Designing a minibinder against an AlpA family phage regulatory protein

The starting design was a helical minibinder of 94 residues, modelled with its first and fourth helices lying against the target, an AlpA family phage regulatory protein from Betaproteobacteria. The structures and the effects of all edits were computed by prediction, not measured.

Target sequence: MLQISRSTAQAPTPALEKVPAAARRMGCSISGVYREIRAKRLGPLVKLSARSSALPSASVDSWIAARIAEAKQNTTGEKTDSAV

Starting binder sequence: SLAGRRFRRKLTRVADEPIEHLDEDPDGKLSARRLARQYGLPEEIERALNKFIRKVQSAFRNVDSPAEKVDKLVDAIEEFFDVVDRYIARQDAQ

A model of the two together, with the target as the first chain:
């Protein structure tokens, strides 16, 4: 386990991850990742080079947290029964 | 229907192949006919897949902006699945 990937601490440089890795973490298809980027719920997609792009891992983390928060709200959402 | 949902899920994997493999280049191409034979796809779906593949290739070849590329890819994905969904609806009505 190397610390190299997190060597800067002052303003955390966001880690970046490729779309297939994000799809695996999110539990959806690669096409699903692009749809979330377009919908502005994820991203932005970051250009690394002429032919290479990635997502900020913090954005993927936030997306996952939002889905977890939605799940928690649904388990305690009996006061908003009209939503069903 | 269950058969329709399985078919659609299969096509999600098929549609992801061009996007996933663009950085890997043994042949540099995906062929709608090869994928259609591999996955047993009907001719209507093969034609839509061919159009989709060309749009994906064009977006990666010709579009430098990541935001514009995402817009083009999603438009292509939605167009393809509109055809798929109409096909499934016709099959379910039989």
């Amino acid at each position: 386990m190397l610390q190299i990937s997190r060597s800067t601490a002052q303003a955390p440089t966001p880690a970046l991850e490729k779309v297939p890795a994000a799809a695996r973490r999110m539990g959806c298809s690669i096409s699903g990742v692009y749809r979330e980027i377009r919908a502005k719920r994820l991203g932005p997609l970051v250009k690394l080079s002429a032919r290479s792009s990635a997502l900020p891992s913090a954005s993927v983390d936030s997306w996952i947290a939002a889905r977890i928060a939605e799940a928690k709200q649904n388990t305690t959402g009996e006061k908003t029964d009209s939503a069903v | 229907s269950l058969a329709g949902r399985r078919f659609r899920r299969k096509l999600t994997r098929v549609a992801d192949e061009p996007i996933e493999h663009l950085d890997e280049d043994p042949d540099g191409k995906l062929s709608a006919r090869r994928l259609a034979r591999q996955y047993g796809l009907p001719e209507e779906i093969e034609r839509a897949l061919n159009k989709f593949i060309r749009k994906v290739q064009s977006a990666f070849r010709n579009v430098d902006s990541p935001a514009e590329k995402v817009d083009k890819l999603v438009d292509a994905i939605e167009e393809f699945f509109d055809v798929v969904d109409r096909y499934i609806a016709r099959q379910d009505a039989q």

Binder helix 4 supplied most of the interface. Its V70, L73, V74 and I77 lay along the target helix that carries S31, Y34, R35, I37 and R38, while its acidic D71, D75 and E78 gathered around target R38. On binder helix 1, D16 hydrogen-bonded to the backbone of target I30 and S31, and binder I19 and E20 rested against target I30. Each variant was made by editing the best binder so far, called the working design, and was compared with it.

The first variant, D75S, put a small neutral side chain in place of a helix 4 aspartate that formed a salt bridge with target R38. It was predicted to be severely damaging. The binder could no longer be placed reliably on the target, which suggests that this charge pair helped hold it in position.

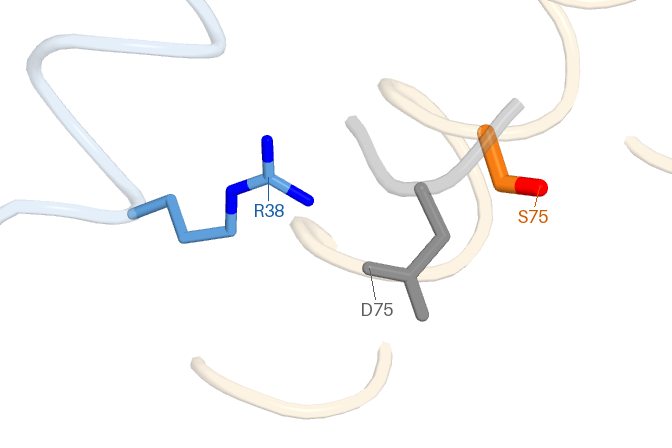
Binder edit D75S beside target R38, with the old side chain in gray, the new one in orange and the target residue in blue. Throughout, dashed lines are the polar contacts of just the one model drawn; the text counts only contacts that most of the models share.

D16H replaced the aspartate that lay against target I30 and S31, hydrogen-bonding to their backbone and to the serine side chain. Predicted affinity fell sharply, and no dependable binding arrangement emerged. A small carboxylate is well suited to accepting hydrogen bonds from backbone amides near the start of a helix, and a bulkier, mostly neutral histidine probably could not do the same job.

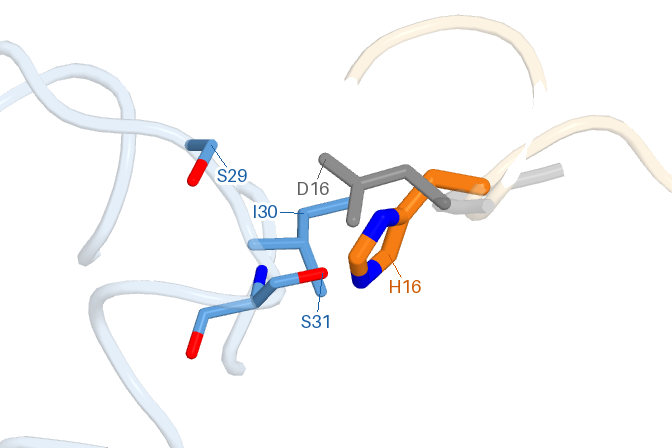
Binder edit D16H, laid onto the earlier design's pose, with target S29, I30 and S31.

E78M exchanged another salt-bridge partner of target R38 for methionine. This variant scored far below the working design, and its position on the target was uncertain. Methionine has roughly the reach of glutamate but no charge, so the missing acid was the likely cause.

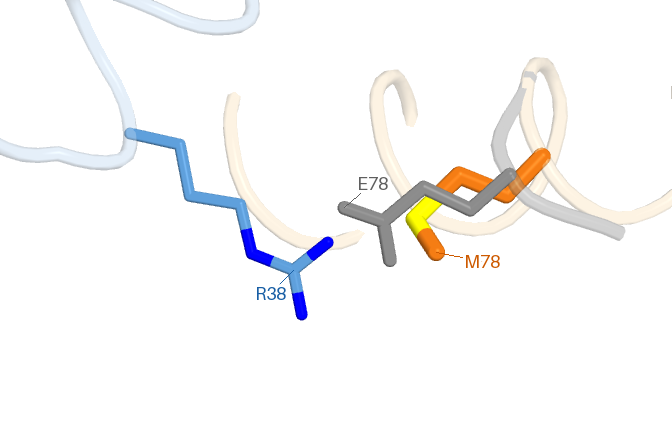
Binder edit E78M with target R38.

D75F placed an aromatic ring where the aspartate had paired with target R38. The edit was predicted to weaken binding greatly and left no well-defined complex. Rings can stack against arginine, but with serine and phenylalanine faring alike, position 75 appeared to need its carboxylate.

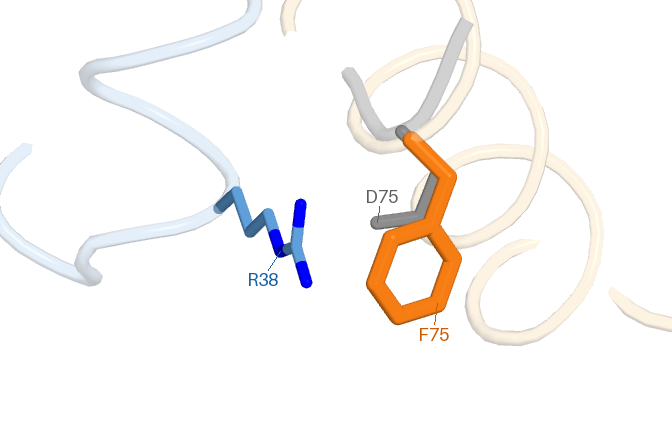
Binder edit D75F, overlaid on the earlier design's pose, with target R38.

T12S removed a methyl group from a helix 1 threonine that only grazed target S29. Predicted affinity dropped steeply, and again the binder found no reliable placement. So faint a contact does not explain so large an effect.

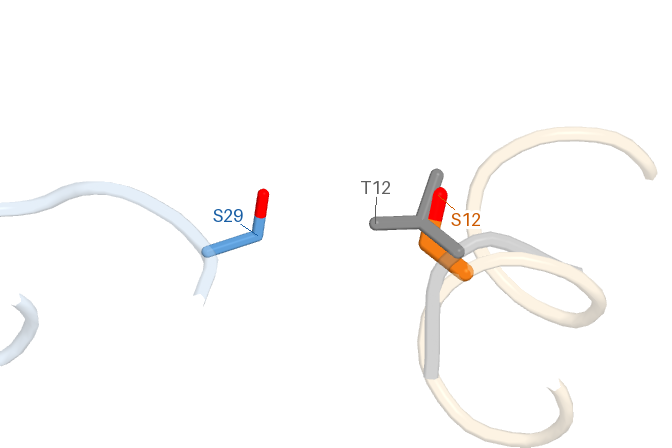
Binder edit T12S, superimposed on the earlier design's pose, with target S29.

V70Y and I77N were made together. Binder V70 nestled among target Y34, I37, R38 and L45, and binder I77 leaned on target S31. The pair was predicted to be highly damaging, with no trustworthy model of the complex. Tyrosine may have overfilled the valine's site, or asparagine may have unsettled the helix, but the effects could not be separated. The starting sequence remained the working design.

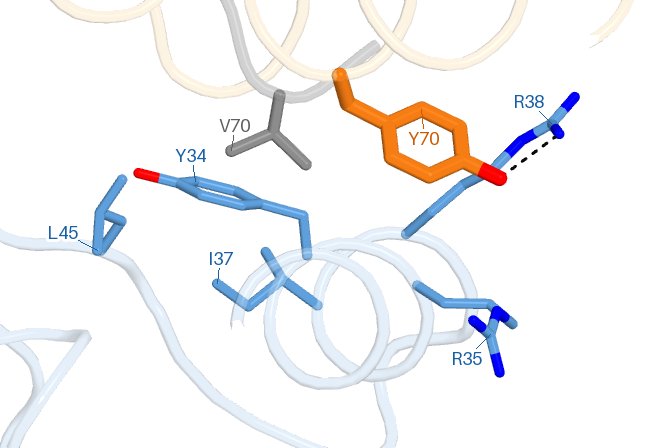
Binder edit V70Y among target Y34, R35, I37, R38 and L45.

E78D and D92E changed the lengths of two acidic side chains on helix 4. Binder E78 paired with target R38, whereas binder D92 had no lasting contact with the target. The variant scored far above the working design, and both edits were carried forward. The new D78 formed salt bridges with target R35 as well as R38, and binder K69 gained a hydrogen bond to target S53. Binder E92 remained unengaged. An acid shared between arginines is a plausible benefit, but neither edit was tested alone, so neither can be given the credit.

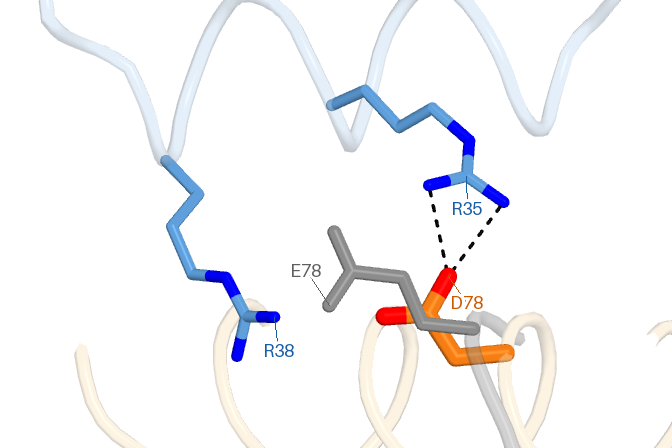
Binder edit E78D with target R35 and R38.

L73Y put an aromatic side chain in place of the leucine resting on target Y34. It was predicted to be tolerated but brought no clear gain and was not kept. The tyrosine still lay against target Y34. Binder F60 and D64 picked up contacts with target R51 and K47, respectively, while binder K69 let go of target S53 and binder V70 of target L45. These shifts may have roughly cancelled.

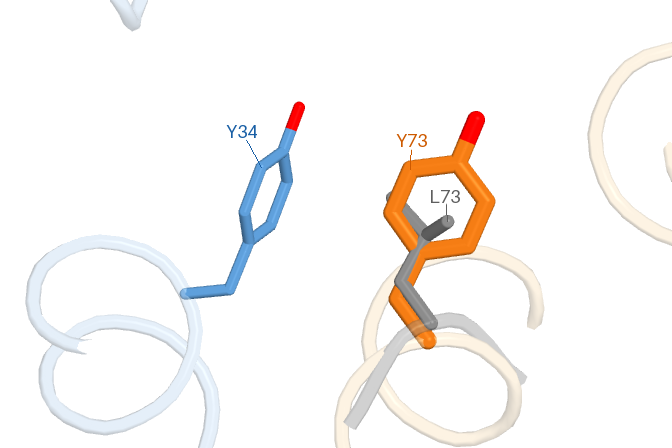
Binder edit L73Y next to target Y34.

The next variant combined V70P, in the site lined by target Y34, I37, R38 and L45, with L73F, at the leucine touching target Y34. Predicted affinity fell. Phenylalanine kept the contact with target Y34, but proline and binder I19 did not, and binder D78 parted from target R38. New contacts, including a salt bridge from binder E20 to target R24, evidently did not compensate. Since position 73 had accepted a ring, proline, with its constrained backbone, is the likelier cause, although it was not isolated.

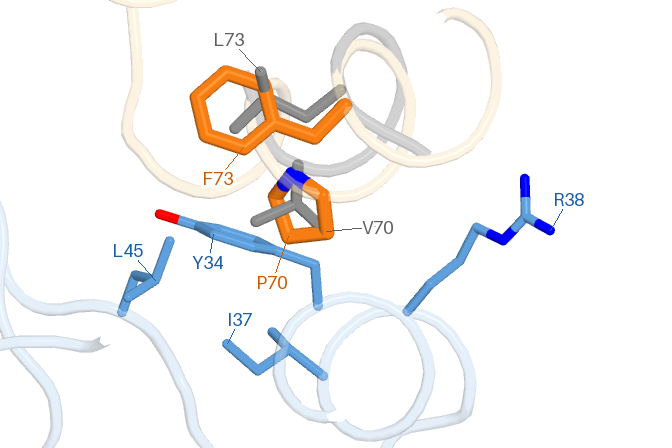
Binder edits V70P and L73F with target Y34, I37, R38 and L45.

F60L and K69R altered a helix 3 phenylalanine that brushed target Y34 and R51 and the helix 4 lysine that hydrogen-bonded to target S53. The variant scored level with the working design and was set aside. Leucine still skimmed target R51, and arginine bonded instead to the backbone of target A50. These peripheral contacts appeared to be adaptable.

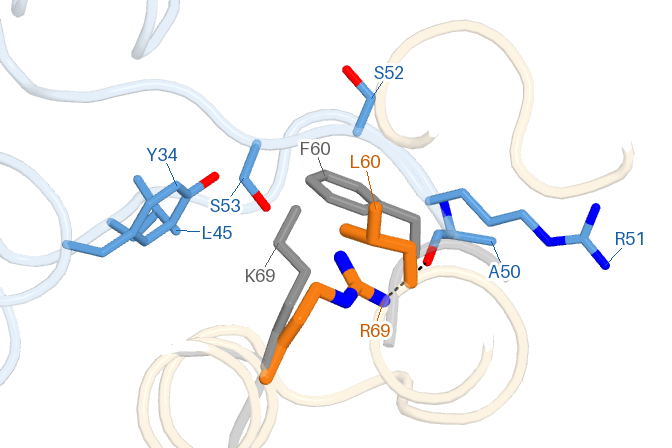
Binder edits K69R and F60L with target Y34, L45, A50, R51, S52 and S53.

D78E restored glutamate at the position bridging target R35 and R38, and it came with D82N, at a residue with no persistent target contact. Predicted affinity hardly moved, and the working design kept both aspartates. Glutamate paired only with target R38, and asparagine found no stable partner. This cautions against attributing the earlier gain to the bridge with target R35, since either acid seemed adequate at position 78 in this setting.

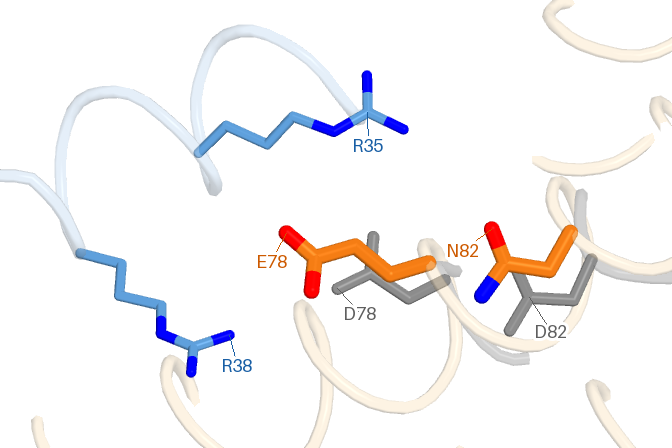
Binder edits D78E and D82N with target R35 and R38.

P18V replaced a proline in helix 1 that made no sustained contact with the target. The edit was predicted to be advantageous and joined E78D and D92E in the working design. Valine did not engage the target either, and the hydrogen bond from binder K69 to target S53 disappeared, so the contacts do not account for the gain. Removing proline may have let the helix settle better around the neighbouring binder residues D16 and I19.

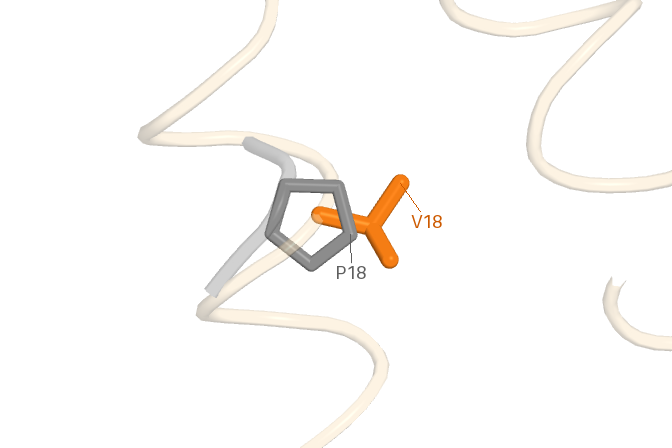
Binder edit P18V, with no target residue near enough to be drawn.

P66G and V70L changed the beginning of helix 4, where the proline sat against target L45 and K47 and the valine against target Y34, I37, R38 and L45. Together they were predicted to weaken binding greatly. Glycine made no consistent contact, leucine touched only target I37 and R38, and binder D27 lost a salt bridge with target R51. Both positions had thus released target L45. A loss of close nonpolar fit probably mattered, though either edit could have been responsible.

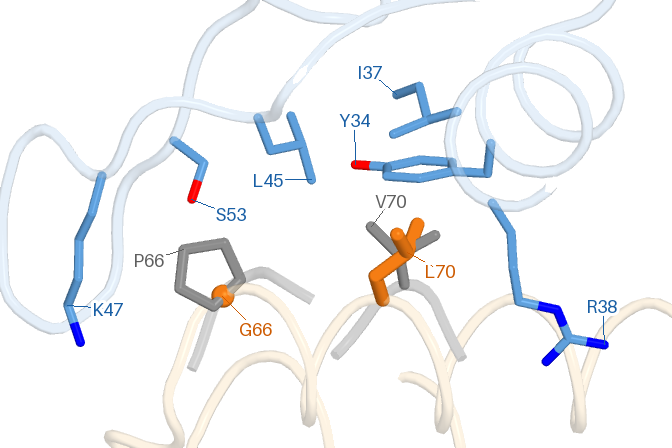
Binder edits V70L and P66G with target Y34, I37, R38, L45, K47 and S53.

V74I enlarged the valine lying among target Y34, R35 and R38, while I77K put a positive charge in place of the isoleucine on target S31. The variant scored far below the working design. Binder I74 retained the valine's partners. The lysine hydrogen-bonded to target S31 but came close to the positive charge of target R35. Helix 1 gained salt bridges elsewhere, yet binder D16 lost its bond to the backbone of target S31, and binder I19 left target Y34. Charge repulsion is a reasonable explanation, although the added bulk at position 74 cannot be excluded.

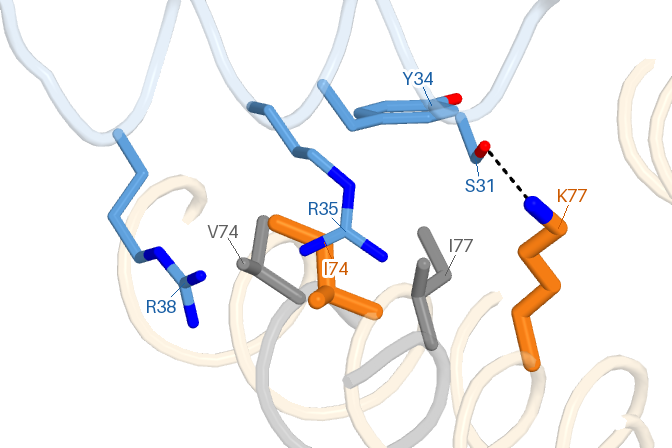
Binder edits V74I and I77K with target S31, Y34, R35 and R38.

I77T swapped the same isoleucine, next to target S31, for a smaller polar residue. It was predicted to be tolerated, and the working design stayed as it was. Threonine still touched target S31, although binder I19 slipped from target Y34 and binder E20 from target I30. Position 77 apparently did not need a large hydrophobic side chain.

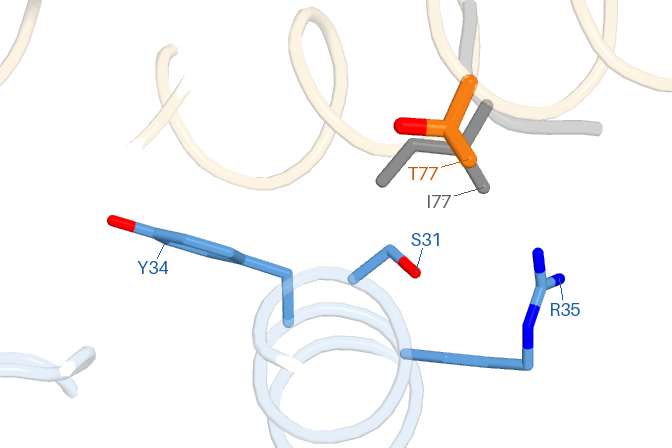
Binder edit I77T with target S31, Y34 and R35.

V74Y introduced a large ring where valine fitted against target Y34, R35 and R38. Predicted affinity declined. The tyrosine touched the arginines but not target Y34, which also lost its contact with binder I19, and binder D78 no longer paired with either arginine. The ring probably crowded the space in which those salt bridges formed.

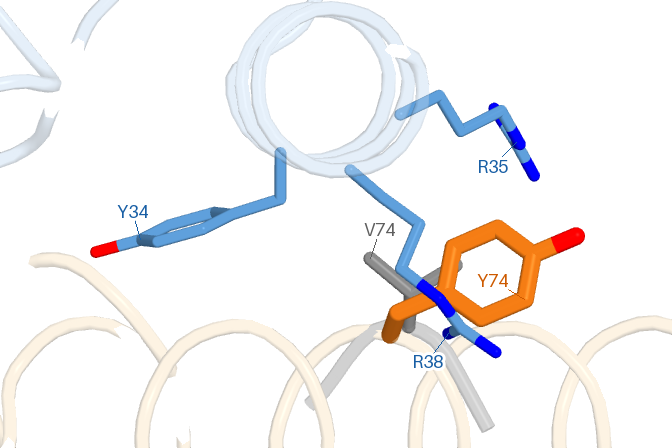
Binder edit V74Y with target Y34, R35 and R38.

R8F removed a helix 1 arginine that sat near the like-charged target R35, and I77A trimmed the side chain resting on target S31. The combination was predicted to be neutral and was not adopted. Phenylalanine found no regular partner, alanine only grazed target S31 and R35, and helix 1 gave up some contacts with target I30, S31 and Y34. Relief of repulsion may have offset these losses, or neither position may have contributed much.

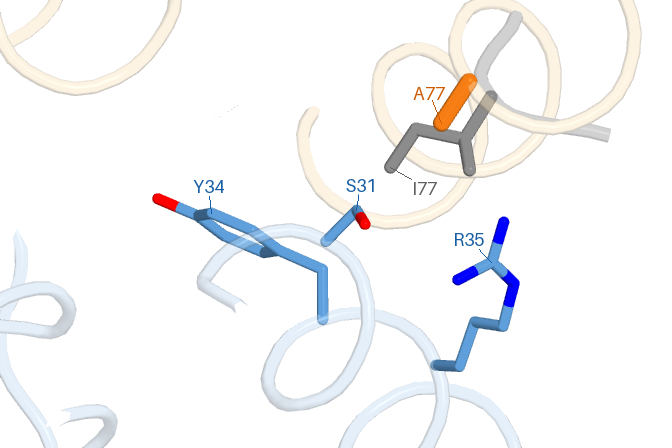
Binder edit I77A with target S31, Y34 and R35.

D16E and D75E each lengthened an aspartate while preserving its charge. Binder D16 touched target S29 and I30 and bonded to the backbone of target I30 and S31, and binder D75 paired with target R38. The variant was predicted to be severely damaging. Binder E16 kept the backbone bond to target I30 but not to S31, binder E75 lost the salt bridge, and binder I19 and E20 shed contacts with target Y34 and I30, respectively. Side-chain length therefore seemed to matter at one or both sites.

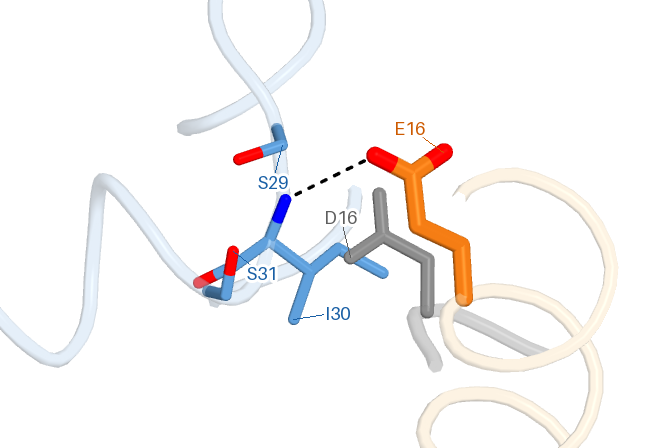
Binder edit D16E with target S29, I30 and S31.

The best design overall carried P18V, E78D and D92E. It scored far above the starting design, and its interface was predicted with confidence.

Final binder sequence: SLAGRRFRRKLTRVADEVIEHLDEDPDGKLSARRLARQYGLPEEIERALNKFIRKVQSAFRNVDSPAEKVDKLVDAIDEFFDVVDRYIARQEAQ

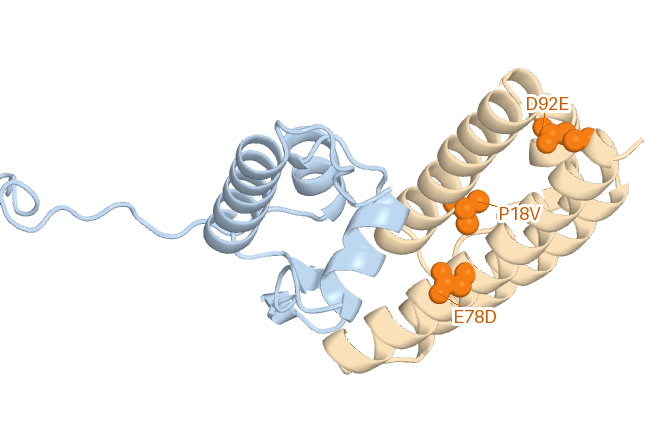
The whole final complex, with the target in pale blue, the binder in pale orange and the side chains that differ from the start as orange spheres.

Against this target, the predictions favor a binder that combines well-placed acids with compact nonpolar side chains. They favor aspartate at binder position 16 for the backbone of target I30 and S31, aspartate at 75 for target R38, and an acid at 78, where aspartate can also reach target R35. The nonpolar contact is carried by binder P66, V70, L73 and V74, which cover the surface around target Y34, I37 and L45. Valine was the best residue tried at 70 and 74, whereas 73 also accepted tyrosine and 77 accepted smaller uncharged residues. Away from direct contact, valine was favored over proline at binder position 18.

The predictions argue against removing the acids at binder positions 16, 75 and 78, placing a large ring at 74, or shortening T12 to serine. With less certainty, because the edits came in pairs, they also disfavor longer acids at 16 and 75, glycine at 66, proline or larger side chains at 70, and a positive charge at 77 beside target R35.